Client: The target is an Rrf2 family transcriptional regulator from Syntrophobacteraceae, possibly just one domain of it: MRLSTRAHYAVRAVLDLAIHAVDRPVPIQEIAERQAISQAYLEQLFAKLRRGRIIRSVRGPRGGYLLARPAAEVTLAEIMEWVDEPLEPVACLDKDGHCDREGGCNTHQIWRDLGRHIRSFLESLTVEQALRDAQVEESVNATDTGRQSLSSGG

The starting minibinder is: RRREAREIRNSRMLQRFRPLRRSLIQRYGINEGFEEMLEMLEQLEEFLFEILVYIWRARGRLSEEEEEEEEEEEEDDDQ

Co-folded model of the target and the binder:
Amino acid sequence: MRLSTRAHYAVRAVLDLAIHAVDRPVPIQEIAERQAISQAYLEQLFAKLRRGRIIRSVRGPRGGYLLARPAAEVTLAEIMEWVDEPLEPVACLDKDGHCDREGGCNTHQIWRDLGRHIRSFLESLTVEQALRDAQVEESVNATDTGRQSLSSGG
Amino acid sequence: RRREAREIRNSRMLQRFRPLRRSLIQRYGINEGFEEMLEMLEQLEEFLFEILVYIWRARGRLSEEEEEEEEEEEEDDDQ
């Protein structure tokens, strides 16, 4: 498995959309500027992510992009897979899916098992979970707007 | 910067990943290809770390810039 620049920026772009495209679609230019990558490159990623129904476009002068599904339903695994990042650690199978076995391919079994564990981990990691995992403390007092404790009881 | 790294290091995502990495290393650590496996697991952890850094900075960037300006101006003492 190789964690390419493609997978990295695809995940970041989807996260950027989840952060900024809450109330309105976000133009791709804004995302490209925040990510410091070319718009043409981002358009290539977005074409694949649209095909995966991870993002959707909205036409018009106030258009742009939104998540196509709730952030809680989009996993990092599927983002990476849709932009052609295989989650299998090694491609020891040929293009026909055959393993060229010579004396029992223990390395093949280990890499396939490793790939399953990594995929399972990334499938458990949604966009929403990643955002929550990055927000650690500032919410402790978010709901406390007043000191009017209900101490009049009784 | 130190607070940012500490928060990311303690993130639930990395706390869940590290035991998985440890388990895989323990299970497969003497097999052929171990160094490649280790390198891949390190690349994955770095990837997760960079994702968390991005989110942290995207959400805290505005407030950090404003707070930083206030702190720098406090060093003015007219003794």
């Amino acid at each position: 498995m190789r964690l390419s620049t493609r997978a990295h920026y695809a995940v970041r772009a989807v996260l950027d959309l989840a952060i900024h495209a809450v109330d309105r679609p976000v133009p791709i230019q804004e995302i490209a500027e925040r990510q410091a990558i070319s718009q043409a490159y981002l358009e290539q990623l977005f074409a694949k992510l649209r095909r995966g129904r991870i993002i959707r476009s909205v036409r018009g002068p106030r258009g742009g992009y939104l998540l196509a599904r709730p952030a809680a339903e989009v996993t990092l695994a599927e983002i990476m897979e849709w932009v052609d990042e295989p989650l299998e650690p090694v491609a020891c199978l040929d293009k026909d899916g055959h393993c060229d076995r010579e004396g029992g391919c223990n390395t093949h079994q280990i890499w396939r098992d490793l790939g399953r564990h990594i995929r399972s981990f990334l499938e458990s990691l949604t966009v929403e979970q990643a955002l929550r995992d990055a927000q650690v403390e500032e919410s402790v007092n978010a709901t406390d707007t007043g000191r009017q404790s209900l101490s009049s009881g009784g | 910067r130190r607070r940012e790294a500490r928060e990311i290091r303690n993130s639930r995502m990395l706390q869940r990943f590290r035991p998985l990495r440890r388990s895989l290393i323990q299970r497969y650590g003497i097999n052929e290809g171990f160094e490649e496996m280790l390198e891949m697991l390190e690349q994955l952890e770095e990837f997760l770390f960079e994702i968390l850094v991005y989110i942290w900075r995207a959400r805290g960037r505005l407030s950090e810039e404003e707070e930083e300006e206030e702190e720098e101006e406090e060093e003015d003492d007219d003794q």

How does it sit?

Consultant: All the structures and effects here are computed, and no binding has been measured. The binder's third helix runs along a largely nonpolar surface, with Met40, Leu44, Phe47, Ile51 and Ile55 facing target residues that include Leu3, Val11, Leu15 and Ile118. Its second helix lies against the target's helix from Ile110 to Ser124, and its first reaches the target's Val136. This design is our initial template, the running best against which each variant is compared.

Client: What happens with tyrosine 28 to tryptophan and phenylalanine 47 to histidine in the binder?

Consultant: Tyr28 rests on the target's Ile110 and hydrogen bonds to Asp113, while Phe47 sits among the target's Leu3, His8, Val11 and Met80. The variant scores below the template. Trp28 gains nonpolar neighbors but gives up that hydrogen bond. His47 bonds to the Leu3 backbone but leaves Val11 and Met80, so a polar ring may suit this greasy patch poorly. Either mutation could be responsible.

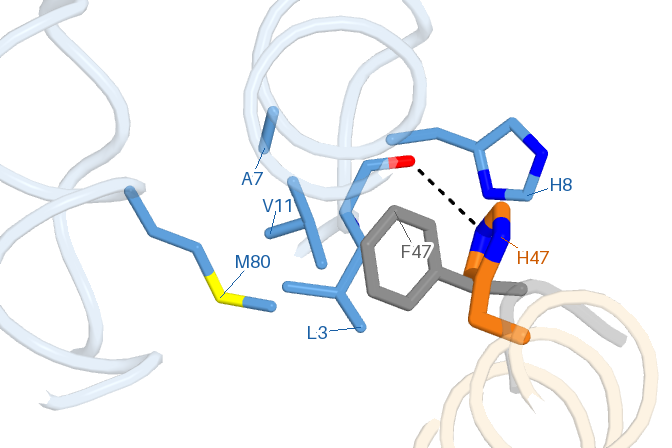
Phenylalanine 47 to histidine, with the old side chain gray, the new one orange, and target residues Leu3, His8, Val11 and Met80 blue. Only one of the repeated predictions is pictured each time, with dashes for its possible hydrogen bonds; only those that persist from model to model count as bonds in the text.

Client: And leucine 41 to methionine with phenylalanine 47 to leucine?

Consultant: Leu41 only grazes the target's Leu114 and Ile118, and Phe47 occupies the same patch as before. Predicted affinity is lower. Met41 meets Ile118, but Leu47 loses Val11, the binder shifts, and its Met37 leaves the target's Trp111. Both replacements for Phe47 miss Val11, suggesting that the phenyl ring's reach matters, though neither comes alone.

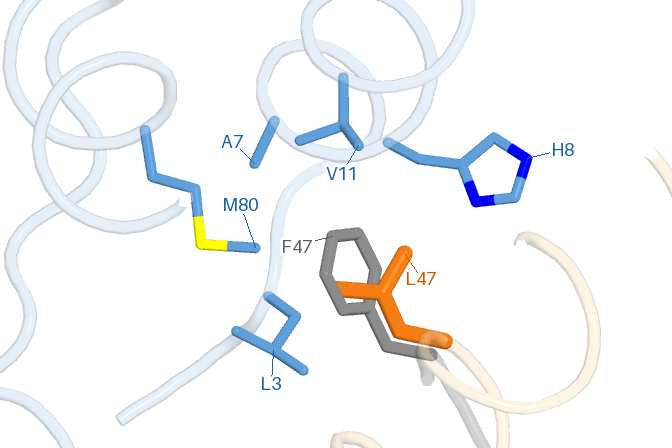
Phenylalanine 47 to leucine, beside the target's Leu3, His8, Val11 and Met80.

Client: What about leucine 41 to tyrosine and alanine 58 to asparagine?

Consultant: Leu41 is marginal to the interface, and Ala58 just brushes the target's Ile19. The pair is computed to be unfavorable. Asn58 reaches the target's His20, but Tyr41 finds no lasting partner. The binder also loses contacts at Glu7 and Asn31, along with Arg59's hydrogen bond, and these scattered losses may outweigh the gains.

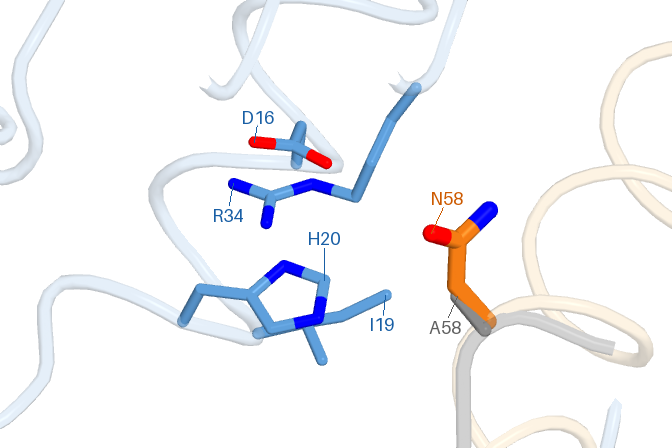
Alanine 58 to asparagine, near the target's Ile19 and His20.

Client: How do arginine 59 to glutamine and glycine 60 to arginine fare?

Consultant: Arg59 lies against the target's Leu131 and Gln135, hydrogen bonding to the Leu131 backbone. Gly60 has no regular partner. This variant scores above the template and replaces it. Gln59 makes only light contact and Arg60 nothing steady, although the binder's Leu62 now meets the target's His20. The contacts explain little here. Replacing glycine might steady the end of the helix.

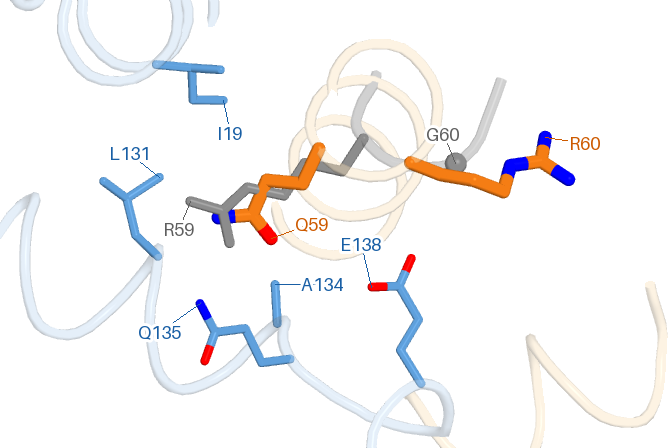
Arginine 59 to glutamine and glycine 60 to arginine, with the target's Ile19, Leu131, Ala134 and Gln135.

Client: From there, what of methionine 40 to phenylalanine and glutamine 59 to leucine?

Consultant: Met40 nestles among the target's Met1, Trp111, Leu114 and Ile118, while Gln59 skims Ile19 and Gln135, among others. Predicted affinity is essentially unchanged, so the template stays. Phe40 trades Trp111 and Leu114 for Leu3, and Leu59 settles against Ile19 and Gln135. It looks like an even exchange of packing.

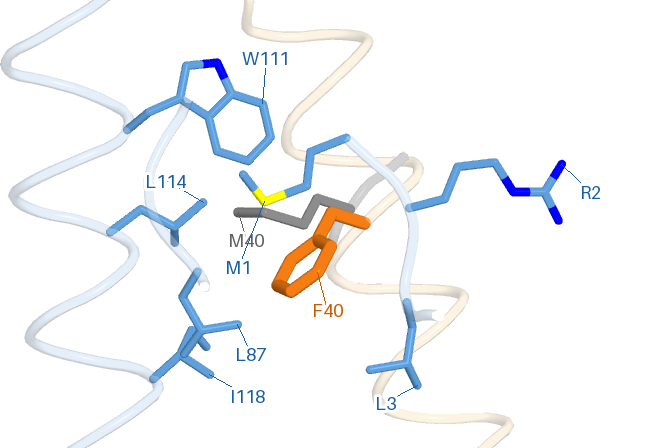
Methionine 40 to phenylalanine, among the target's Met1, Leu3, Trp111, Leu114 and Ile118.

Client: Suppose we take glutamate 32 to aspartate and tyrosine 54 to lysine?

Consultant: Glu32 is in a loop without a steady target contact. Tyr54 leans on the target's Arg12 and hydrogen bonds to Asp16. The variant scores level with the template. Asp32 brushes the target's Thr107, and Lys54 gives up the hydrogen bond while placing a positive charge near Arg12. New contacts from the binder's Ile55 and Gln59 may compensate.

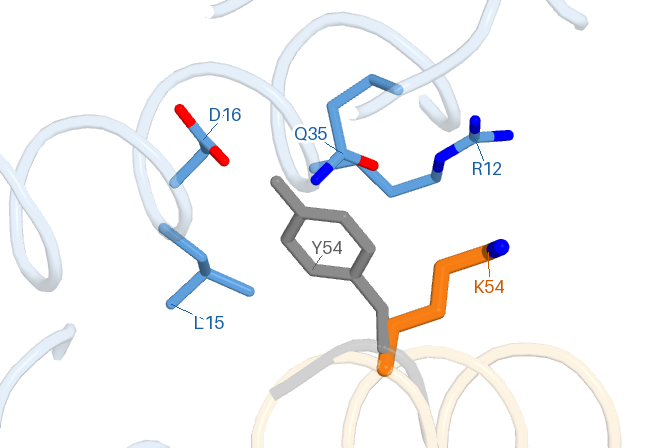
Tyrosine 54 to lysine, beside the target's Arg12 and Asp16.

Client: What do leucine 44 to serine and glutamate 50 to leucine do?

Consultant: Leu44 sits between the target's Leu3 and Ile118, and Glu50 lies against its His8. Predicted affinity is far lower. The binder has no reliable placement, so I cannot describe new contacts. A small polar serine probably leaves the nonpolar center underfilled, though losing Glu50 may contribute.

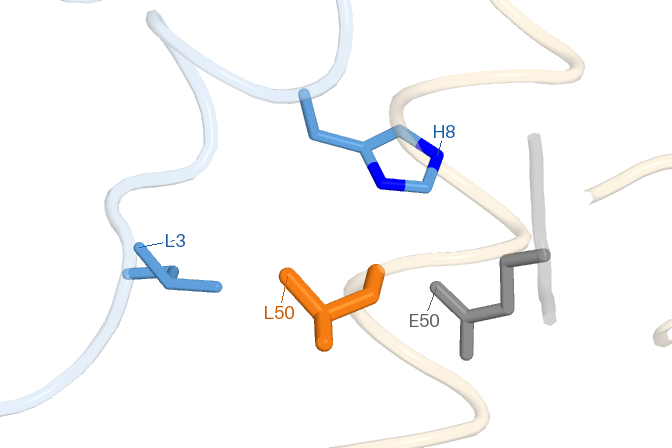
Glutamate 50 to leucine, overlaid on the template's pose near the target's Leu3 and His8.

Client: And isoleucine 55 to alanine with alanine 58 to glutamine?

Consultant: Ile55 contacts the target's Leu15, Ala130, Leu131 and Ala134, while Ala58 is only just within reach of Ile19 and His20. The combination is computed to be favorable and becomes the template. Gln58 lies against Ile19 and hydrogen bonds to His20, a bond the shorter asparagine does not make. Ala55 touches little, but the binder's Leu52 and Trp56 gain contacts with the target's Ala130 and Ala134, respectively. Less bulk may let the helix settle, though the credit cannot be divided.

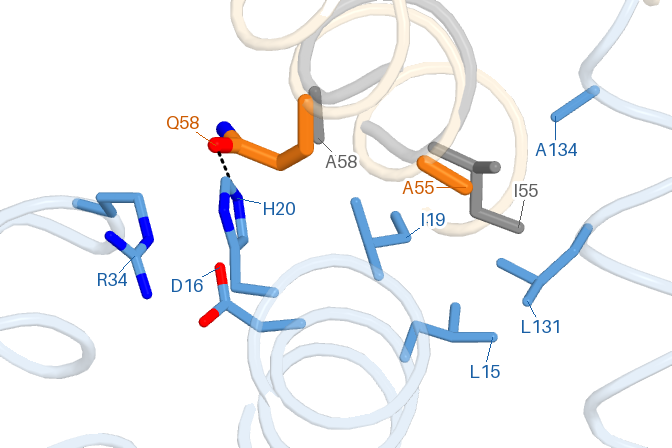
Isoleucine 55 to alanine and alanine 58 to glutamine, with the target's Leu15, Ile19, His20, Leu131 and Ala134.

Client: What about leucine 24 to alanine and isoleucine 51 to glutamate?

Consultant: Leu24 covers the target's Leu114 and His117, and Ile51 rests on its Val11. This one scores far below the template. Ala24 keeps only a trace of contact with Leu114. Glu51 forms a salt bridge with the target's Arg12 and a hydrogen bond to His8, but brings a charge against Val11. The cost of shedding its water, the lost leucine packing, or both probably outweigh those bonds.

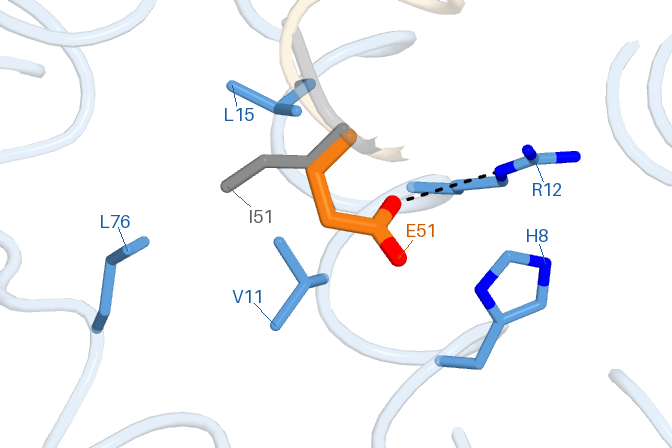
Isoleucine 51 to glutamate, near the target's His8, Val11 and Arg12.

Client: How about serine 11 to histidine and leucine 52 to phenylalanine?

Consultant: Ser11, in a loop, touches the target's Asp133, and Leu52 touches Ala130 and Asp133. Predicted affinity comes out lower. His11 has no steady partner, and Phe52 exchanges Ala130 for Ala134. The binder's Met13 loses its backbone hydrogen bond to Asp133, while its Arg16 swaps a bond to the target's Ser124 for a salt bridge with Asp133. The larger side chains may disturb a close fit.

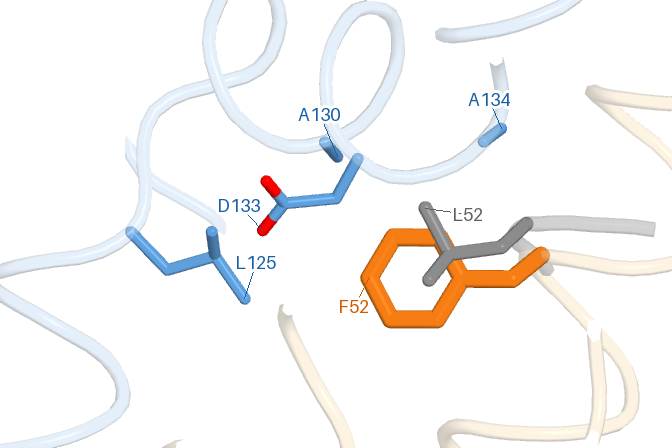
Leucine 52 to phenylalanine, beside the target's Ala130, Asp133 and Ala134.

Client: What is the effect of glutamate 4 to valine and phenylalanine 17 to tyrosine?

Consultant: Glu4 contacts the target's Val136, and Phe17 lies against its Phe121. Predicted affinity is higher, and both mutations pass into the template. Tyr17 keeps the aromatic contact, while Val4 hardly reaches Val136, so the contacts do not account for the gain. Removing a negative charge near the target's acidic Glu137 is one possibility.

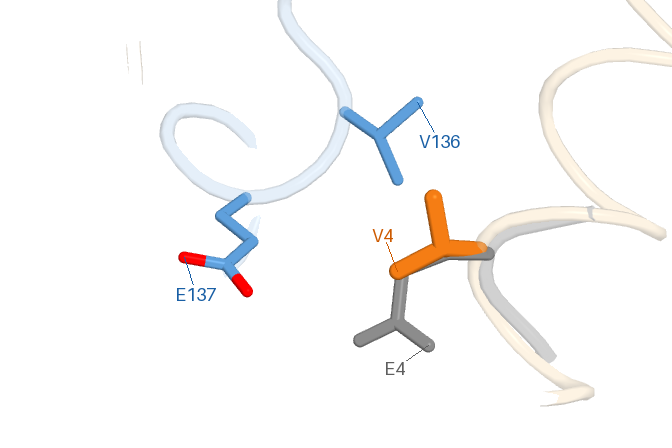
Glutamate 4 to valine, near the target's Val136 and Glu137.

Client: And glutamine 43 to alanine with tryptophan 56 to histidine?

Consultant: Gln43 grazes the target's Leu3, and Trp56 rests on Ala134 and Val136. The computed effect is neutral, and the template is kept. Ala43 remains peripheral. His56 holds both of the tryptophan's contacts and adds a hydrogen bond to the Ala134 backbone, so a smaller ring seems sufficient.

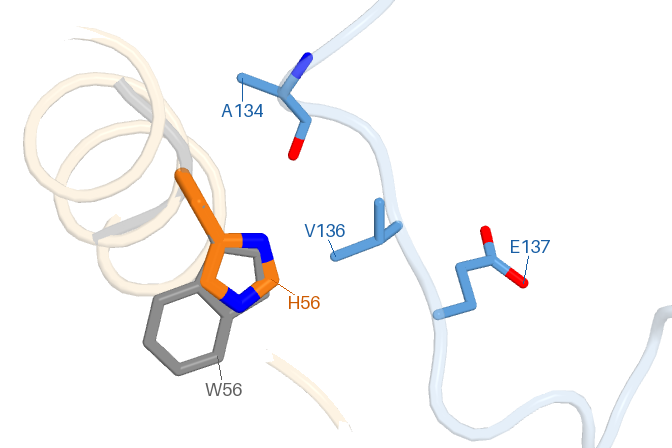
Tryptophan 56 to histidine, beside the target's Ala134 and Val136.

Client: What if methionine 40 to phenylalanine comes with isoleucine 51 to alanine?

Consultant: Met40 here contacts the target's Trp111, Leu114 and Ile118, and Ile51 its Val11. The variant scores about the same as the template. Phe40 again turns toward the target's Met1 and Leu3, and Ala51 only skims Val11 and Leu15. Since shrinking position 51 is tolerated here, the earlier drop more likely reflects the glutamate's charge or the loss of Leu24.

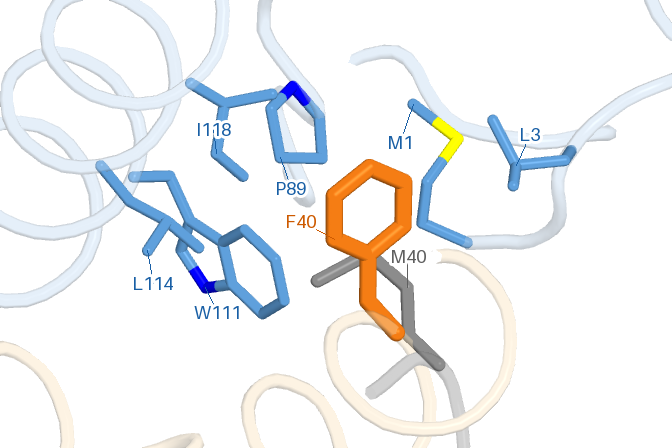
Methionine 40 to phenylalanine, with the target's Met1, Leu3, Trp111, Leu114 and Ile118.

Client: And methionine 40 to phenylalanine with tyrosine 54 to aspartate?

Consultant: Met40 has those same neighbors, while Tyr54 touches the target's Arg12 and Gln35 and hydrogen bonds to Asp16. Predicted affinity holds steady, so neither mutation is kept. Phe40 behaves as before, and Asp54 hydrogen bonds to Gln35. With either charge tolerated, position 54 probably has enough access to water to be forgiving.

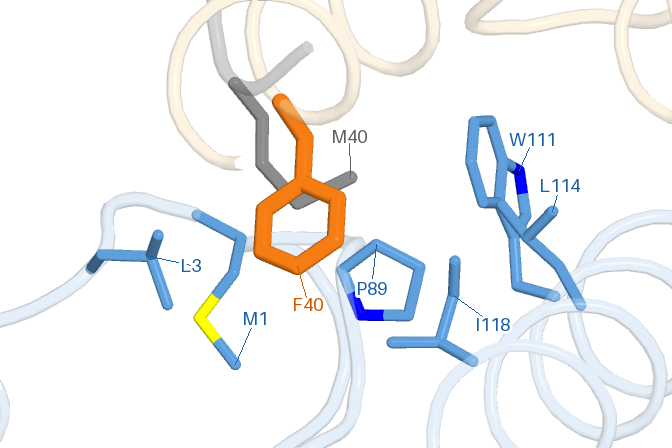
Methionine 40 to phenylalanine, shown near the target's Met1, Leu3, Trp111 and Ile118.

Client: What about isoleucine 8 to leucine with tryptophan 56 to histidine?

Consultant: Ile8 brushes the target's Val136, and Trp56 lies on Ala134 and Val136. This scores on a par with the template, which stays. Leu8 now contacts both of those target residues, and His56 repeats its backbone hydrogen bond. Extra contact at this edge appears to add little.

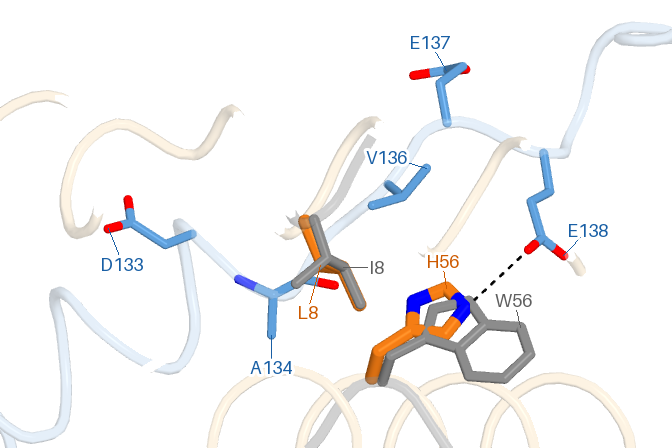
Tryptophan 56 to histidine and isoleucine 8 to leucine, around the target's Ala134 and Val136.

Client: How do arginine 27 to lysine and leucine 44 to aspartate fare?

Consultant: Arg27 hydrogen bonds to the target's His117, and Leu44 bridges its Leu3 and Ile118. The pair is computed to be strongly unfavorable, and no dependable binding arrangement emerges. Lysine preserves the positive charge, whereas aspartate brings a charge to a nonpolar site. Together with the serine result, that points to Leu44, although neither variant isolates it.

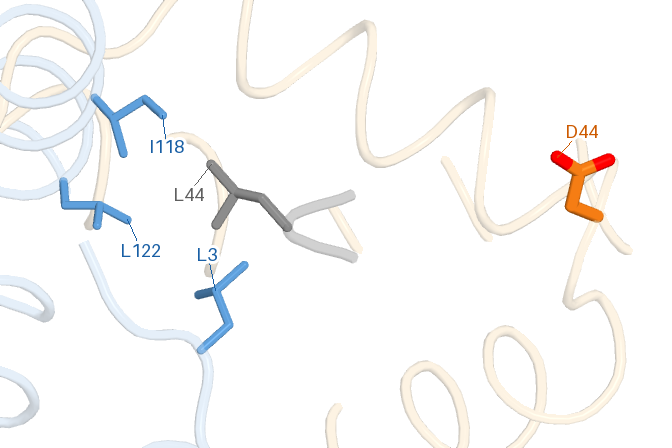
Leucine 44 to aspartate, overlaid on the template's pose near the target's Leu3, Ile118 and Leu122.

Client: And leucine 41 to isoleucine with glutamine 58 to tyrosine?

Consultant: Leu41 lightly touches the target's Leu114 and Ile118, while Gln58 meets Ile19 and hydrogen bonds to His20. The variant scores below the template. Ile41 rests on Leu114. Tyr58 touches His20 and bonds to the target's Arg34 backbone, but loses the Ile19 contact and the His20 bond. Glutamine may fit better, though every variant that replaces Leu41 also falls behind.

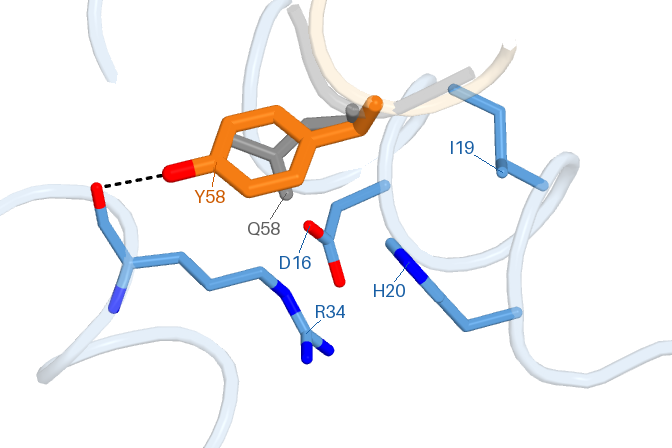
Glutamine 58 to tyrosine, near the target's Ile19, His20 and Arg34.

Client: Which design is best overall?

Consultant: The template carrying Val4, Tyr17, Ala55, Gln58, Gln59 and Arg60. It scores far above the start, with a confidently predicted interface: RRRVAREIRNSRMLQRYRPLRRSLIQRYGINEGFEEMLEMLEQLEEFLFEILVYAWRQQRRLSEEEEEEEEEEEEDDDQ

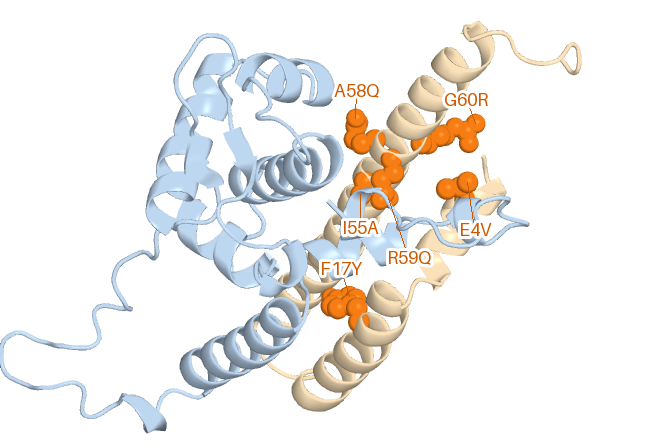
The final complex, with the target pale blue, the binder pale orange, and side chains that differ from the start as orange spheres.

Client: What does this target want from a binder?

Consultant: With the caution that every mutation comes paired, the predictions favor a nonpolar core: the binder's Leu44 against the target's Leu3 and Ile118, Phe47 against Val11 and Met80, and Leu24 against Leu114 and His117. Methionine or phenylalanine serves at binder position 40, and an aromatic ring at 17 faces the target's Phe121. Toward the end of the third helix, they favor alanine at 55 together with a glutamine at 58 that reaches the target's Ile19 and His20. Binder positions 54 and 56 accept some variety.

The predictions argue against polar or charged residues at 44, and against a charge at 51 combined with less bulk at 24. Replacing Phe47 or Leu41, or enlarging Ser11 and Leu52 together, also looks costly. Here a new hydrogen bond or salt bridge is not expected to make up for disrupting the nonpolar core.